The starting design is a nanobody that sits on acyl carrier protein with all three binding loops engaged, spanning a greasy helical patch and an acidic stretch beside it.

Target sequence: MNDSNLLAEITSIVRQAGRIPNQLVVTAESRMVEDLNIDSLDLVNVVLKVQDHFDVVIDDEDMPNLRRVSDLAAFVAERRGSAAA

Starting design: QVQLQESGGGLVQPGGSLRLSCAASGLPITKFNVGWFRQAPGKEREFVAMIRGLSGRTDYADSVKGRFTISRDNGKNTVYLQMDSLKPEDTAVYYCAAVLALHFKDPDESSFDSWGQGTQVTVSS

Here is the predicted structure of the unmutated complex.
Amino acid sequence: MNDSNLLAEITSIVRQAGRIPNQLVVTAESRMVEDLNIDSLDLVNVVLKVQDHFDVVIDDEDMPNLRRVSDLAAFVAERRGSAAA
Amino acid sequence: QVQLQESGGGLVQPGGSLRLSCAASGLPITKFNVGWFRQAPGKEREFVAMIRGLSGRTDYADSVKGRFTISRDNGKNTVYLQMDSLKPEDTAVYYCAAVLALHFKDPDESSFDSWGQGTQVTVSS
């Protein structure tokens, strides 16, 4: 429902904007740079797409904590959930 | 790499205002952290202001806070530096600089790898 749908959406964005080959498996634990070989320009595109799709802001200072696909999903979940709390 | 061209420099009286433009070509400016630097004769190039490509967050040198405003127009692929309350010590060549977003570093000249040719600002010396 909530987190699993979000993770699936994030994974889809990472695959498409990161230009991930079809044969490469992407999991929640995949490291975007080290495991998926996303280069710097593609990583910017991934982040831009995530920002646009979920209406969230990601700053350069956030990036050291956003190594894995699951980190991106958790970041988005926190920003969408924290607006009311 | 992105190519940068500054414009809008000139001669202005103390207390006056001037707006510099940094037009980018080759790549969208939103993919870059873009900054302004300046260099007075005989001095080292110093940081003035920066706007982050992803967040739009801005940073300023202490010497210009409250007087200068950095902004951007993504549709024109251009970054602006609005300079108000100008002083003779603001006289310098102003440079626009860029680095790919997500490569955050301290806002010094070594952090940027794309540079314009510069535009002269002279405050009635």
């Amino acid at each position: 429902m909530n987190d699993s749908n979000l993770l699936a959406e994030i994974t889809s964005i990472v695959r498409q904007a990161g230009r991930i080959p079809n044969q490469l498996v992407v999991t929640a634990e995949s490291r975007m740079v080290e495991d998926l070989n996303i280069d710097s320009l593609d990583l910017v595109n991934v982040v831009l797409k995530v920002q646009d799709h979920f209406d969230v802001v990601i700053d350069d200072e956030d990036m050291p904590n956003l190594r894995r696909v699951s980190d991106l999903a958790a970041f988005v979940a926190e920003r969408r959930g924290s607006a009311a709390a | 790499q992105v190519q940068l061209q500054e414009s809008g420099g000139g001669l202005v009286q103390p207390g006056g205002s001037l707006r510099l433009s940094c037009a980018a070509s080759g790549l969208p400016i939103t993919k870059f952290n873009v900054g302004w630097f300046r260099q007075a004769p005989g001095k080292e190039r110093e940081f003035v202001a920066m706007i982050r490509g992803l967040s739009g967050r801005t940073d300023y040198a202490d010497s210009v806070k409250g007087r200068f405003t950095i902004s951007r127009d993504n549709g024109k692929n251009t970054v602006y530096l609005q300079m108000d309350s100008l002083k003779p010590e603001d006289t310098a060549v102003y440079y626009c600089a860029a680095v790919l977003a997500l490569h955050f570093k301290d806002p010094d000249e070594s952090s940027f790898d794309s540079w314009g040719q510069g535009t002269q600002v002279t405050v009635s010396s």

Numbering runs sequentially along each chain, not by an antibody scheme. The binder's Lys31, Leu54, Leu100 and Leu102 cover the patch around target Val44, while its Asn33, Arg52, Ser55 and Arg57 meet target Asp59, Asp60 and Glu61. All structures and binding effects here are computed rather than measured. Each design is made from, and compared with, the best so far, called the parent sequence.

What is your call on leucine 54 to arginine: keep, cut, or indifferent? Cut; predicted binding is far worse. This CDR2 leucine rests on target Val47 and Leu48. The arginine design has no reliable pose, but a charge probably suits those hydrocarbon side chains poorly.

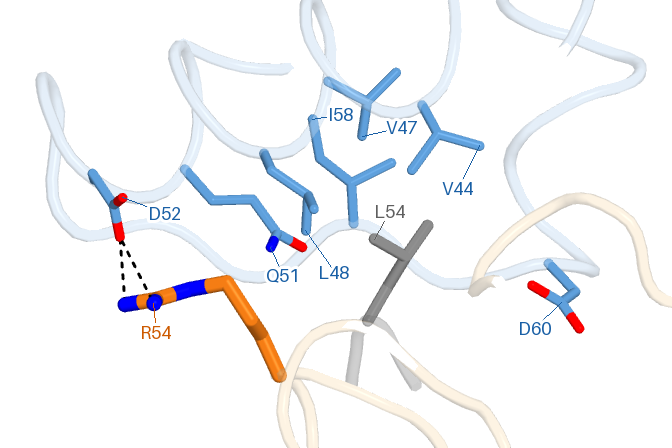
Leucine 54 (gray) to arginine (orange), with target residues in blue, including Val47, Leu48 and Gln51. Each close-up shows one of several predicted models, with close polar atoms joined by dashes; the discussion ignores those that don't recur across predictions.

If you try serine 55 to aspartate, what do you anticipate? A steep decline in predicted binding. The serine hydrogen-bonds to target Asp59. Aspartate would put two negative charges together, a plausible cause, although its placement is uncertain.

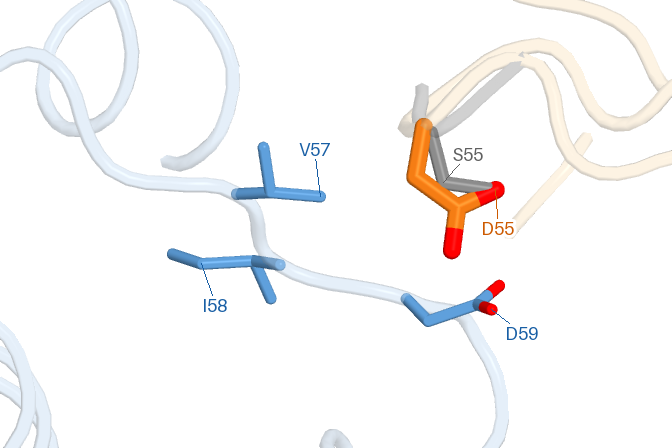
Serine 55 to aspartate, overlaid on the parent's pose near target Asp59.

Could leucine 54 to tyrosine, with alanine 101 to glutamine, give a tighter hold? No, the modelled hold is much looser. In the parent, the leucine covers target Val47 and Leu48, and the alanine grazes target Val44 and Asp60. Both replacements add bulk and polarity, but no dependable pose emerges and their effects cannot be separated.

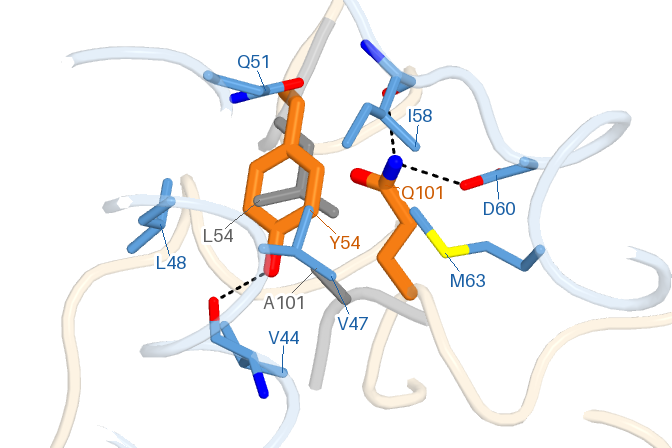
Leucine 54 to tyrosine and alanine 101 to glutamine, near target Val44, Val47 and Leu48.

Is complex formation favoured or disfavoured by threonine 30 to asparagine plus histidine 103 to leucine? Favoured, the prediction says. Position 30 goes from no steady contact to brushing target Leu48. Position 103 gives up a hydrogen bond to target Ser40 and only skims Ser40 and Asp60. These contacts do not explain the gain, and both replacements enter the parent sequence together.

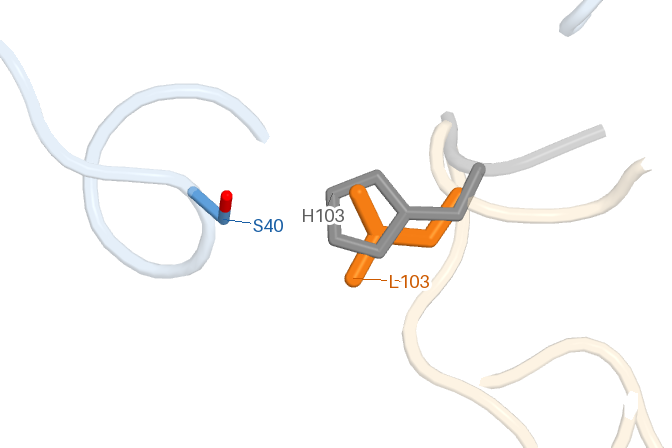
Histidine 103 to leucine, beside target Ser40.

Would you keep, cut, or shrug at leucine 102 to histidine? Cut; computed binding worsens sharply. This CDR3 leucine lies against target Leu43, Val44 and Met63, with its backbone hydrogen-bonded to Asp60. A rigid, polar ring may fit badly there, though the new pose is too uncertain to tell.

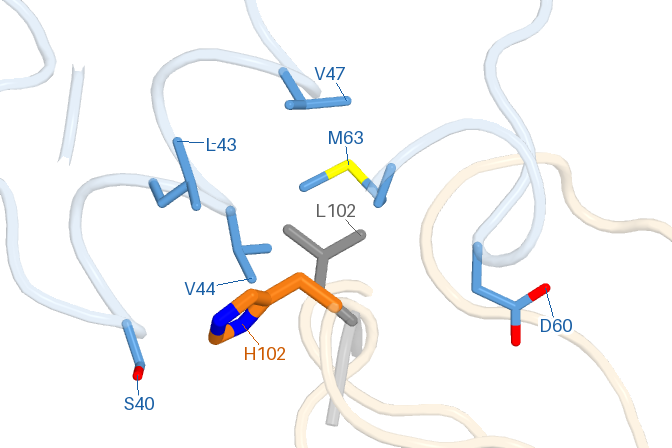
Leucine 102 to histidine, near target Leu43, Val44 and Met63.

What would you expect from lysine 31 to tyrosine? An improvement in predicted binding. The CDR1 lysine touches target Val44 and hydrogen-bonds to Asn45, whereas tyrosine spreads across Leu41, Val44 and Leu48. Its broad ring probably buries more of the greasy helix, and it joins the parent sequence.

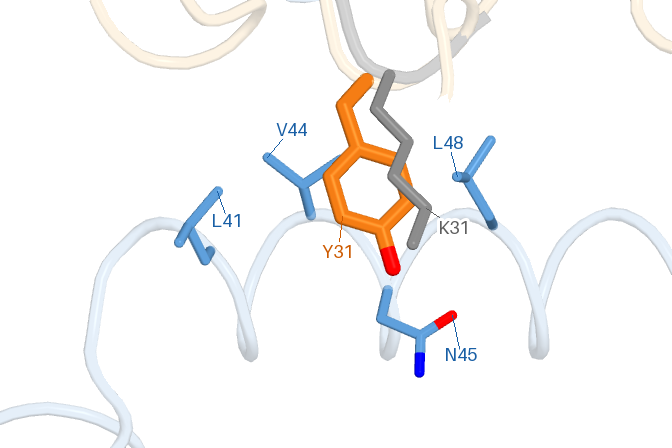
Lysine 31 to tyrosine, with target Leu41, Val44, Asn45 and Leu48.

Could leucine 102 to glycine tighten the binder's grip? Yes, the modelled grip is tighter. Side-chain contacts with target Leu43, Val44 and Met63 disappear, but the backbones of binder Gly102 and Phe104 hydrogen-bond to target Asp60, and binder Leu54 reaches target Met63. Glycine may let the loop settle around the aspartate in a way larger residues cannot. It is carried forward.

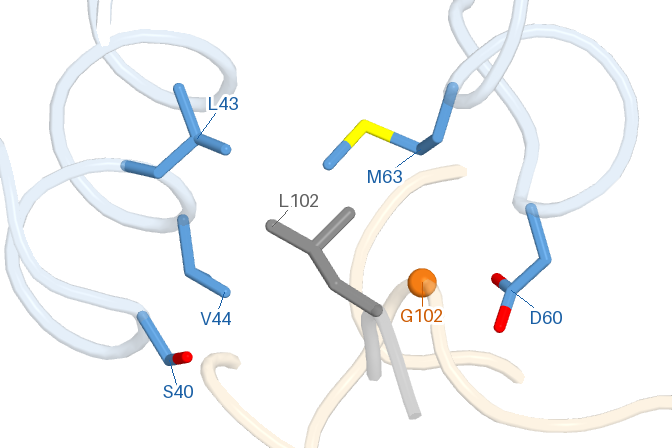
Leucine 102 to glycine, near target Val44, Asp60 and Met63.

Does tyrosine 31 to serine favour or disfavour the complex? It is predicted to disfavour it. In the current parent, tyrosine covers target Leu41, Val44, Asn45 and Leu48 and hydrogen-bonds to Asn45. Serine hardly reaches any of them, suggesting that a hydroxyl without the ring is not enough.

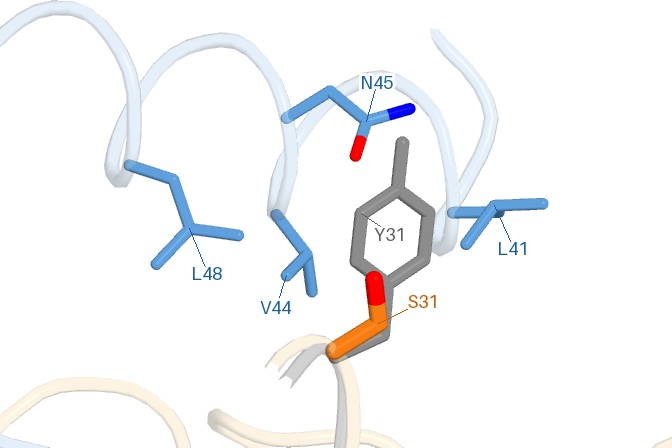
Tyrosine 31 to serine, with target Leu41, Val44, Asn45 and Leu48.

Keep, cut, or indifferent: asparagine 33 to tyrosine with leucine 103 to tyrosine? Cut; predicted binding is far weaker. Position 33 retains its hydrogen bond to target Asp60 and now presses against it, while position 103 moves from grazing Asp60 to resting on target Ser40. The added contacts neither explain the loss nor single out either tyrosine.

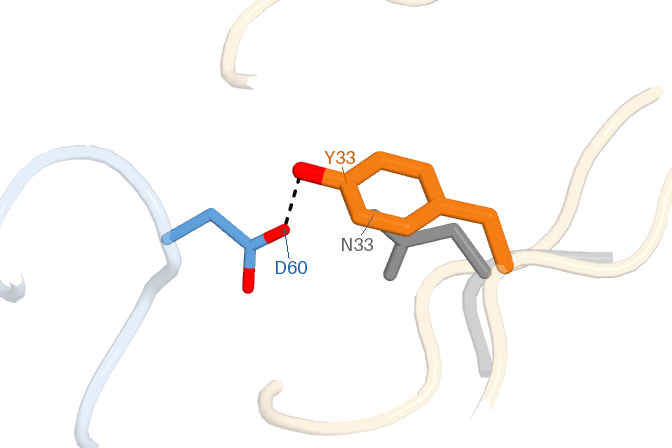
Asparagine 33 to tyrosine, beside target Asp60.

If you try alanine 101 to isoleucine, how should binding respond? With a decline, as computed. Both side chains touch target Val44, but the salt bridge from binder Arg52 to target Asp59 is lost amid other shifts. The branched side chain may nudge the neighbouring loops out of position.

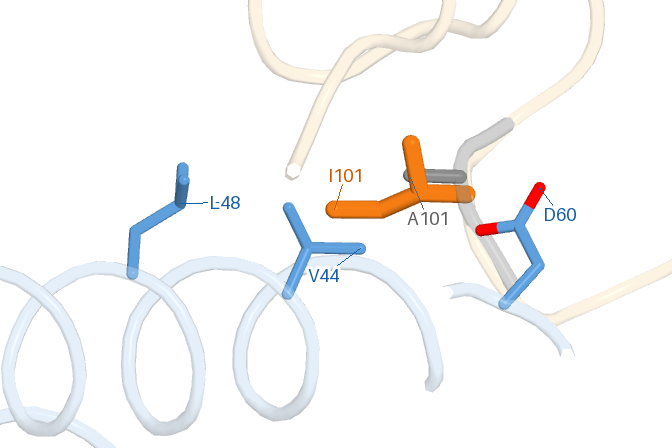
Alanine 101 to isoleucine, near target Val44, Leu48 and Asp60.

Could alanine 101 to tryptophan give a firmer hold? No, the predicted hold is far looser. Tryptophan extends beyond target Val44 to Val47, Leu48 and Met63, but binder Asn33 loses its hydrogen bond to target Asp60, and binder Arg52 its bridge to Asp59. Extra greasy contact seems a poor trade for those polar links.

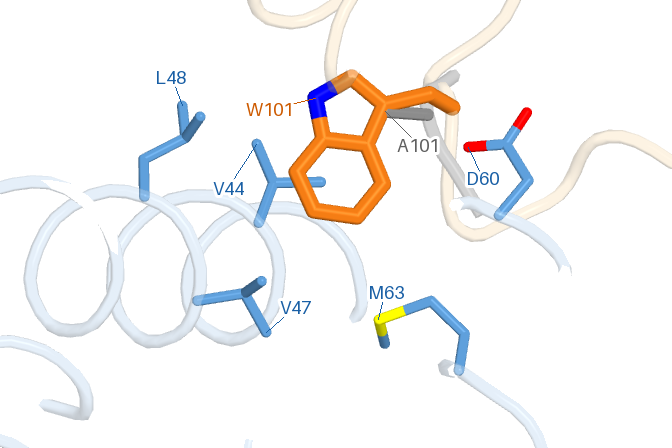
Alanine 101 to tryptophan, near target Val44, Val47, Leu48 and Met63.

Is complex formation helped or hindered by tyrosine 31 to phenylalanine? Neither; the prediction is about the same. Phenylalanine covers the same target residues without the hydrogen bond to Asn45, which suggests that the ring does most of the work. Tyrosine stays in the parent sequence.

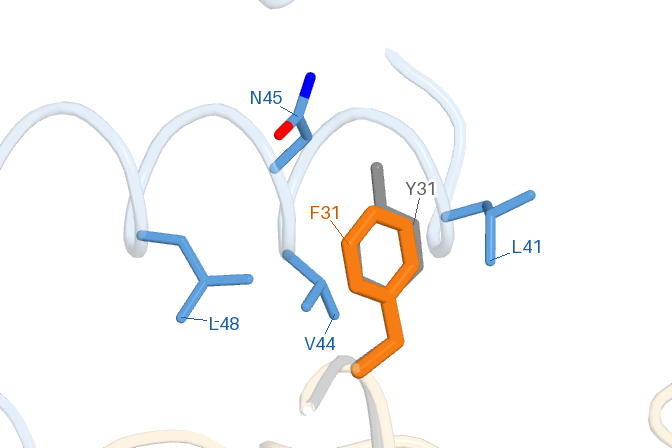
Tyrosine 31 to phenylalanine, with target Leu41, Val44, Asn45 and Leu48.

What is your verdict on serine 55 to arginine plus glycine 102 to arginine? Cut; modelled binding falls steeply. The parent residues hydrogen-bond to target Asp59 and Asp60, respectively. Positive charges look complementary, but these close quarters may lack room for arginine. With paired replacements and no trustworthy pose, the cause stays open.

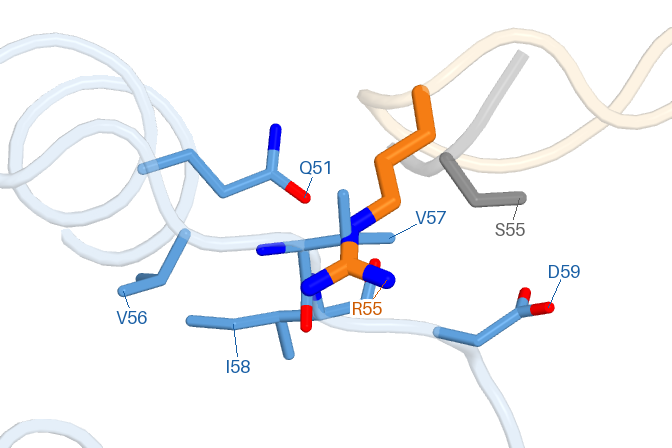
Serine 55 to arginine, overlaid on the parent's pose near target Ile58 and Asp59.

What do you anticipate from asparagine 30 to lysine with leucine 54 to phenylalanine? Essentially no change in predicted binding. Lysine leans on target Leu48, which asparagine only brushes, and phenylalanine adds target Val44, Ile58 and Asp59 to the leucine's contacts. Binder Tyr31 and Ser55 each lose some packing, perhaps offsetting this. Neither replacement is kept.

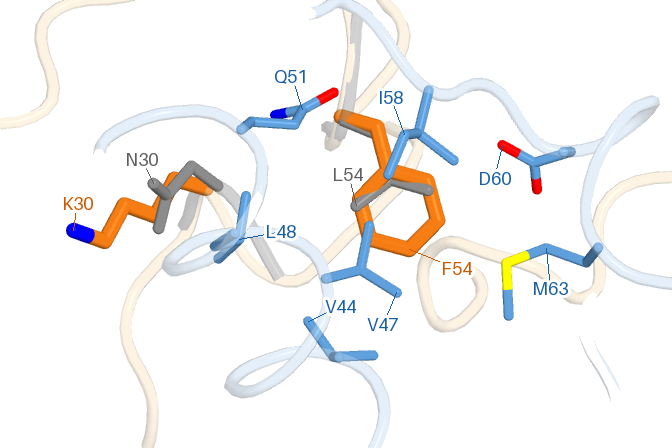
Leucine 54 to phenylalanine and asparagine 30 to lysine, near target Val47, Leu48 and Ile58.

Might serine 55 to glutamate strengthen the hold? No, it is expected to be much weaker. The serine's partner is target Asp59, and this design, like the aspartate version, cannot be placed reliably. Two acids of different lengths faring alike point toward charge repulsion.

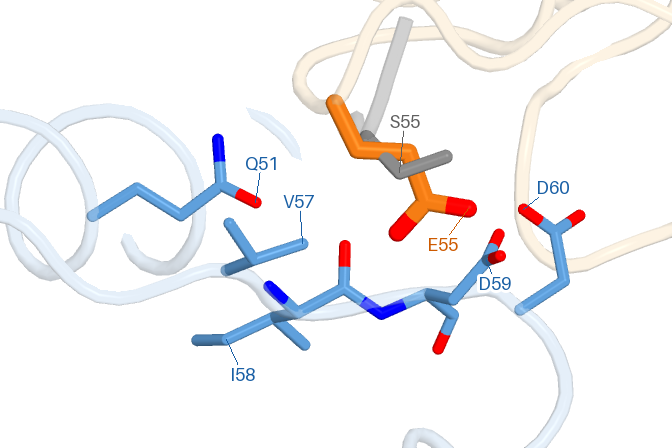
Serine 55 to glutamate, overlaid on the parent's pose near target Asp59 and Asp60.

Is the complex favoured or disfavoured by phenylalanine 104 to glycine? Neither, by the calculation. The backbone hydrogen bond to target Asp60 survives, so the ring appears dispensable. Binder Arg52 loses its salt bridges at no evident cost, a caution against leaning on any one contact. The parent sequence stands.

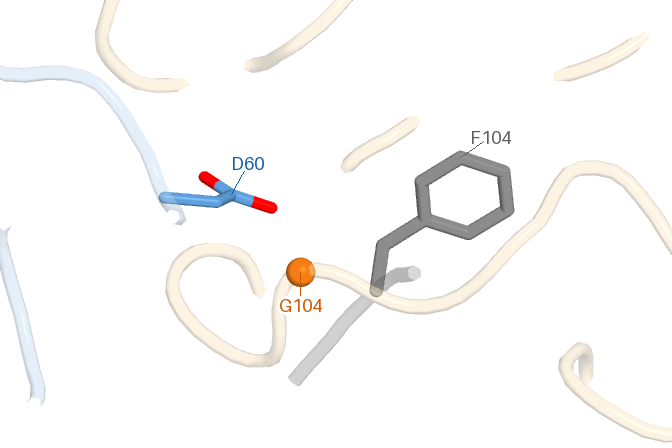
Phenylalanine 104 to glycine, beside target Asp60.

Would you keep or cut leucine 54 to valine with arginine 57 to glutamate, or does it matter? Cut; predicted binding is far poorer. Valine still touches target Val47 and Leu48, trading Met63 for Ile58. Glutamate puts a negative charge near target Asp59, and binder positions 52 and 57 both lose their bridges to Asp59 and Glu61. Charge reversal is a plausible cause, but it is not tested alone.

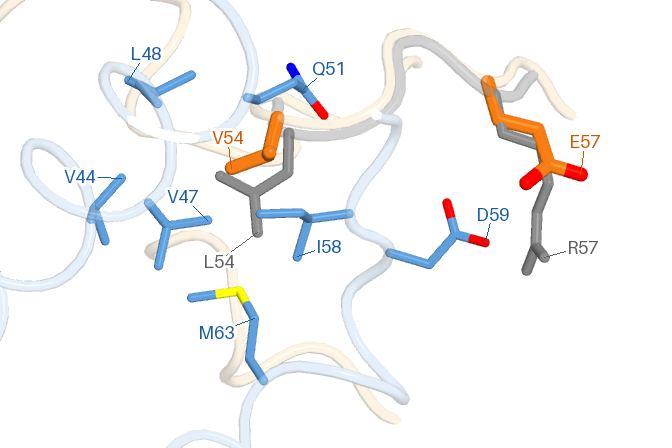
Leucine 54 to valine and arginine 57 to glutamate, near target Val47, Leu48 and Asp59.

If you try serine 55 to threonine, what happens to binding? Essentially nothing, according to the prediction. Threonine stays against target Asp59 without the serine's hydrogen bond, so being small and uncharged may matter more than that bond. Serine remains.

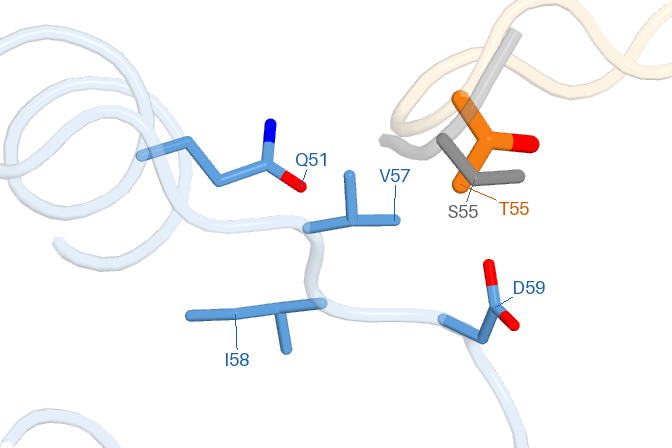
Serine 55 to threonine, near target Ile58 and Asp59.

Could leucine 54 to alanine give a tighter hold on the target? No, the computed hold is looser. The backbone hydrogen bond to target Gln51 persists, but packing against Val47, Leu48 and Met63 vanishes. A methyl group is probably too short to cover that patch.

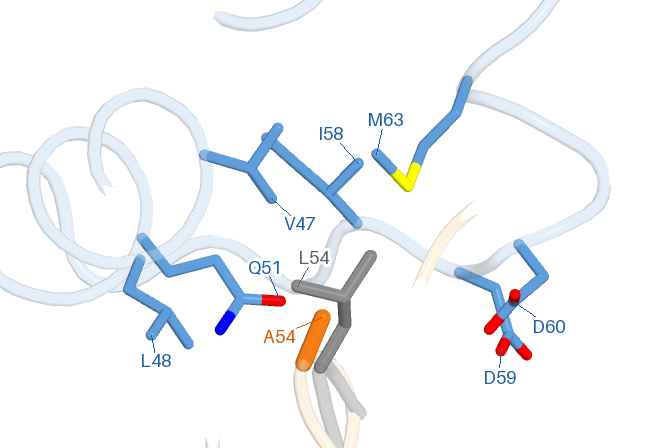
Leucine 54 to alanine, near target Val47, Leu48, Gln51 and Met63.

The best design overall carries threonine 30 to asparagine, lysine 31 to tyrosine, leucine 102 to glycine and histidine 103 to leucine. It is predicted to bind far better than the start, with a confidently modelled interface.

Final design: QVQLQESGGGLVQPGGSLRLSCAASGLPINYFNVGWFRQAPGKEREFVAMIRGLSGRTDYADSVKGRFTISRDNGKNTVYLQMDSLKPEDTAVYYCAAVLAGLFKDPDESSFDSWGQGTQVTVSS

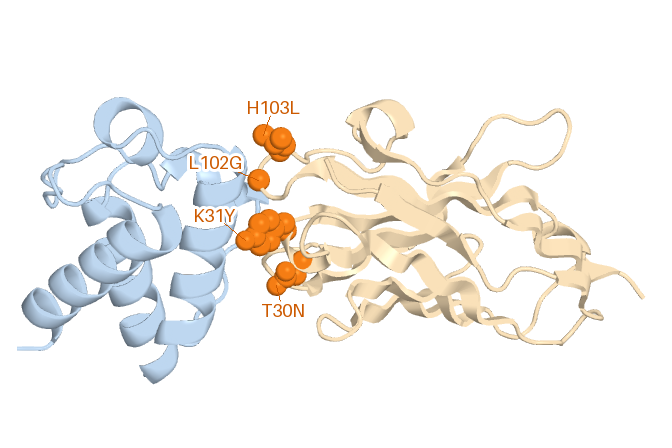
The final complex, with the target pale blue, the binder pale orange and the changed side chains as orange spheres.

The predictions favour a binder that covers the target's greasy helix with well-sized hydrophobic groups. That means an aromatic ring at position 31, over target Leu41, Val44 and Leu48, and leucine or perhaps phenylalanine at 54, over target Val47, Leu48 and Met63. Along the acidic stretch, they favour retaining the binder's Asn33, Arg52 and Arg57, with a small neutral residue at 55. In CDR3, they prefer alanine at 101 and glycine at 102, with the backbone meeting target Asp60.

The things to avoid are acids near target Asp59, arginine at binder position 54, very short side chains at 31 or 54, and bulk at 101 or 102. On this target, more contact does not reliably mean better predicted binding.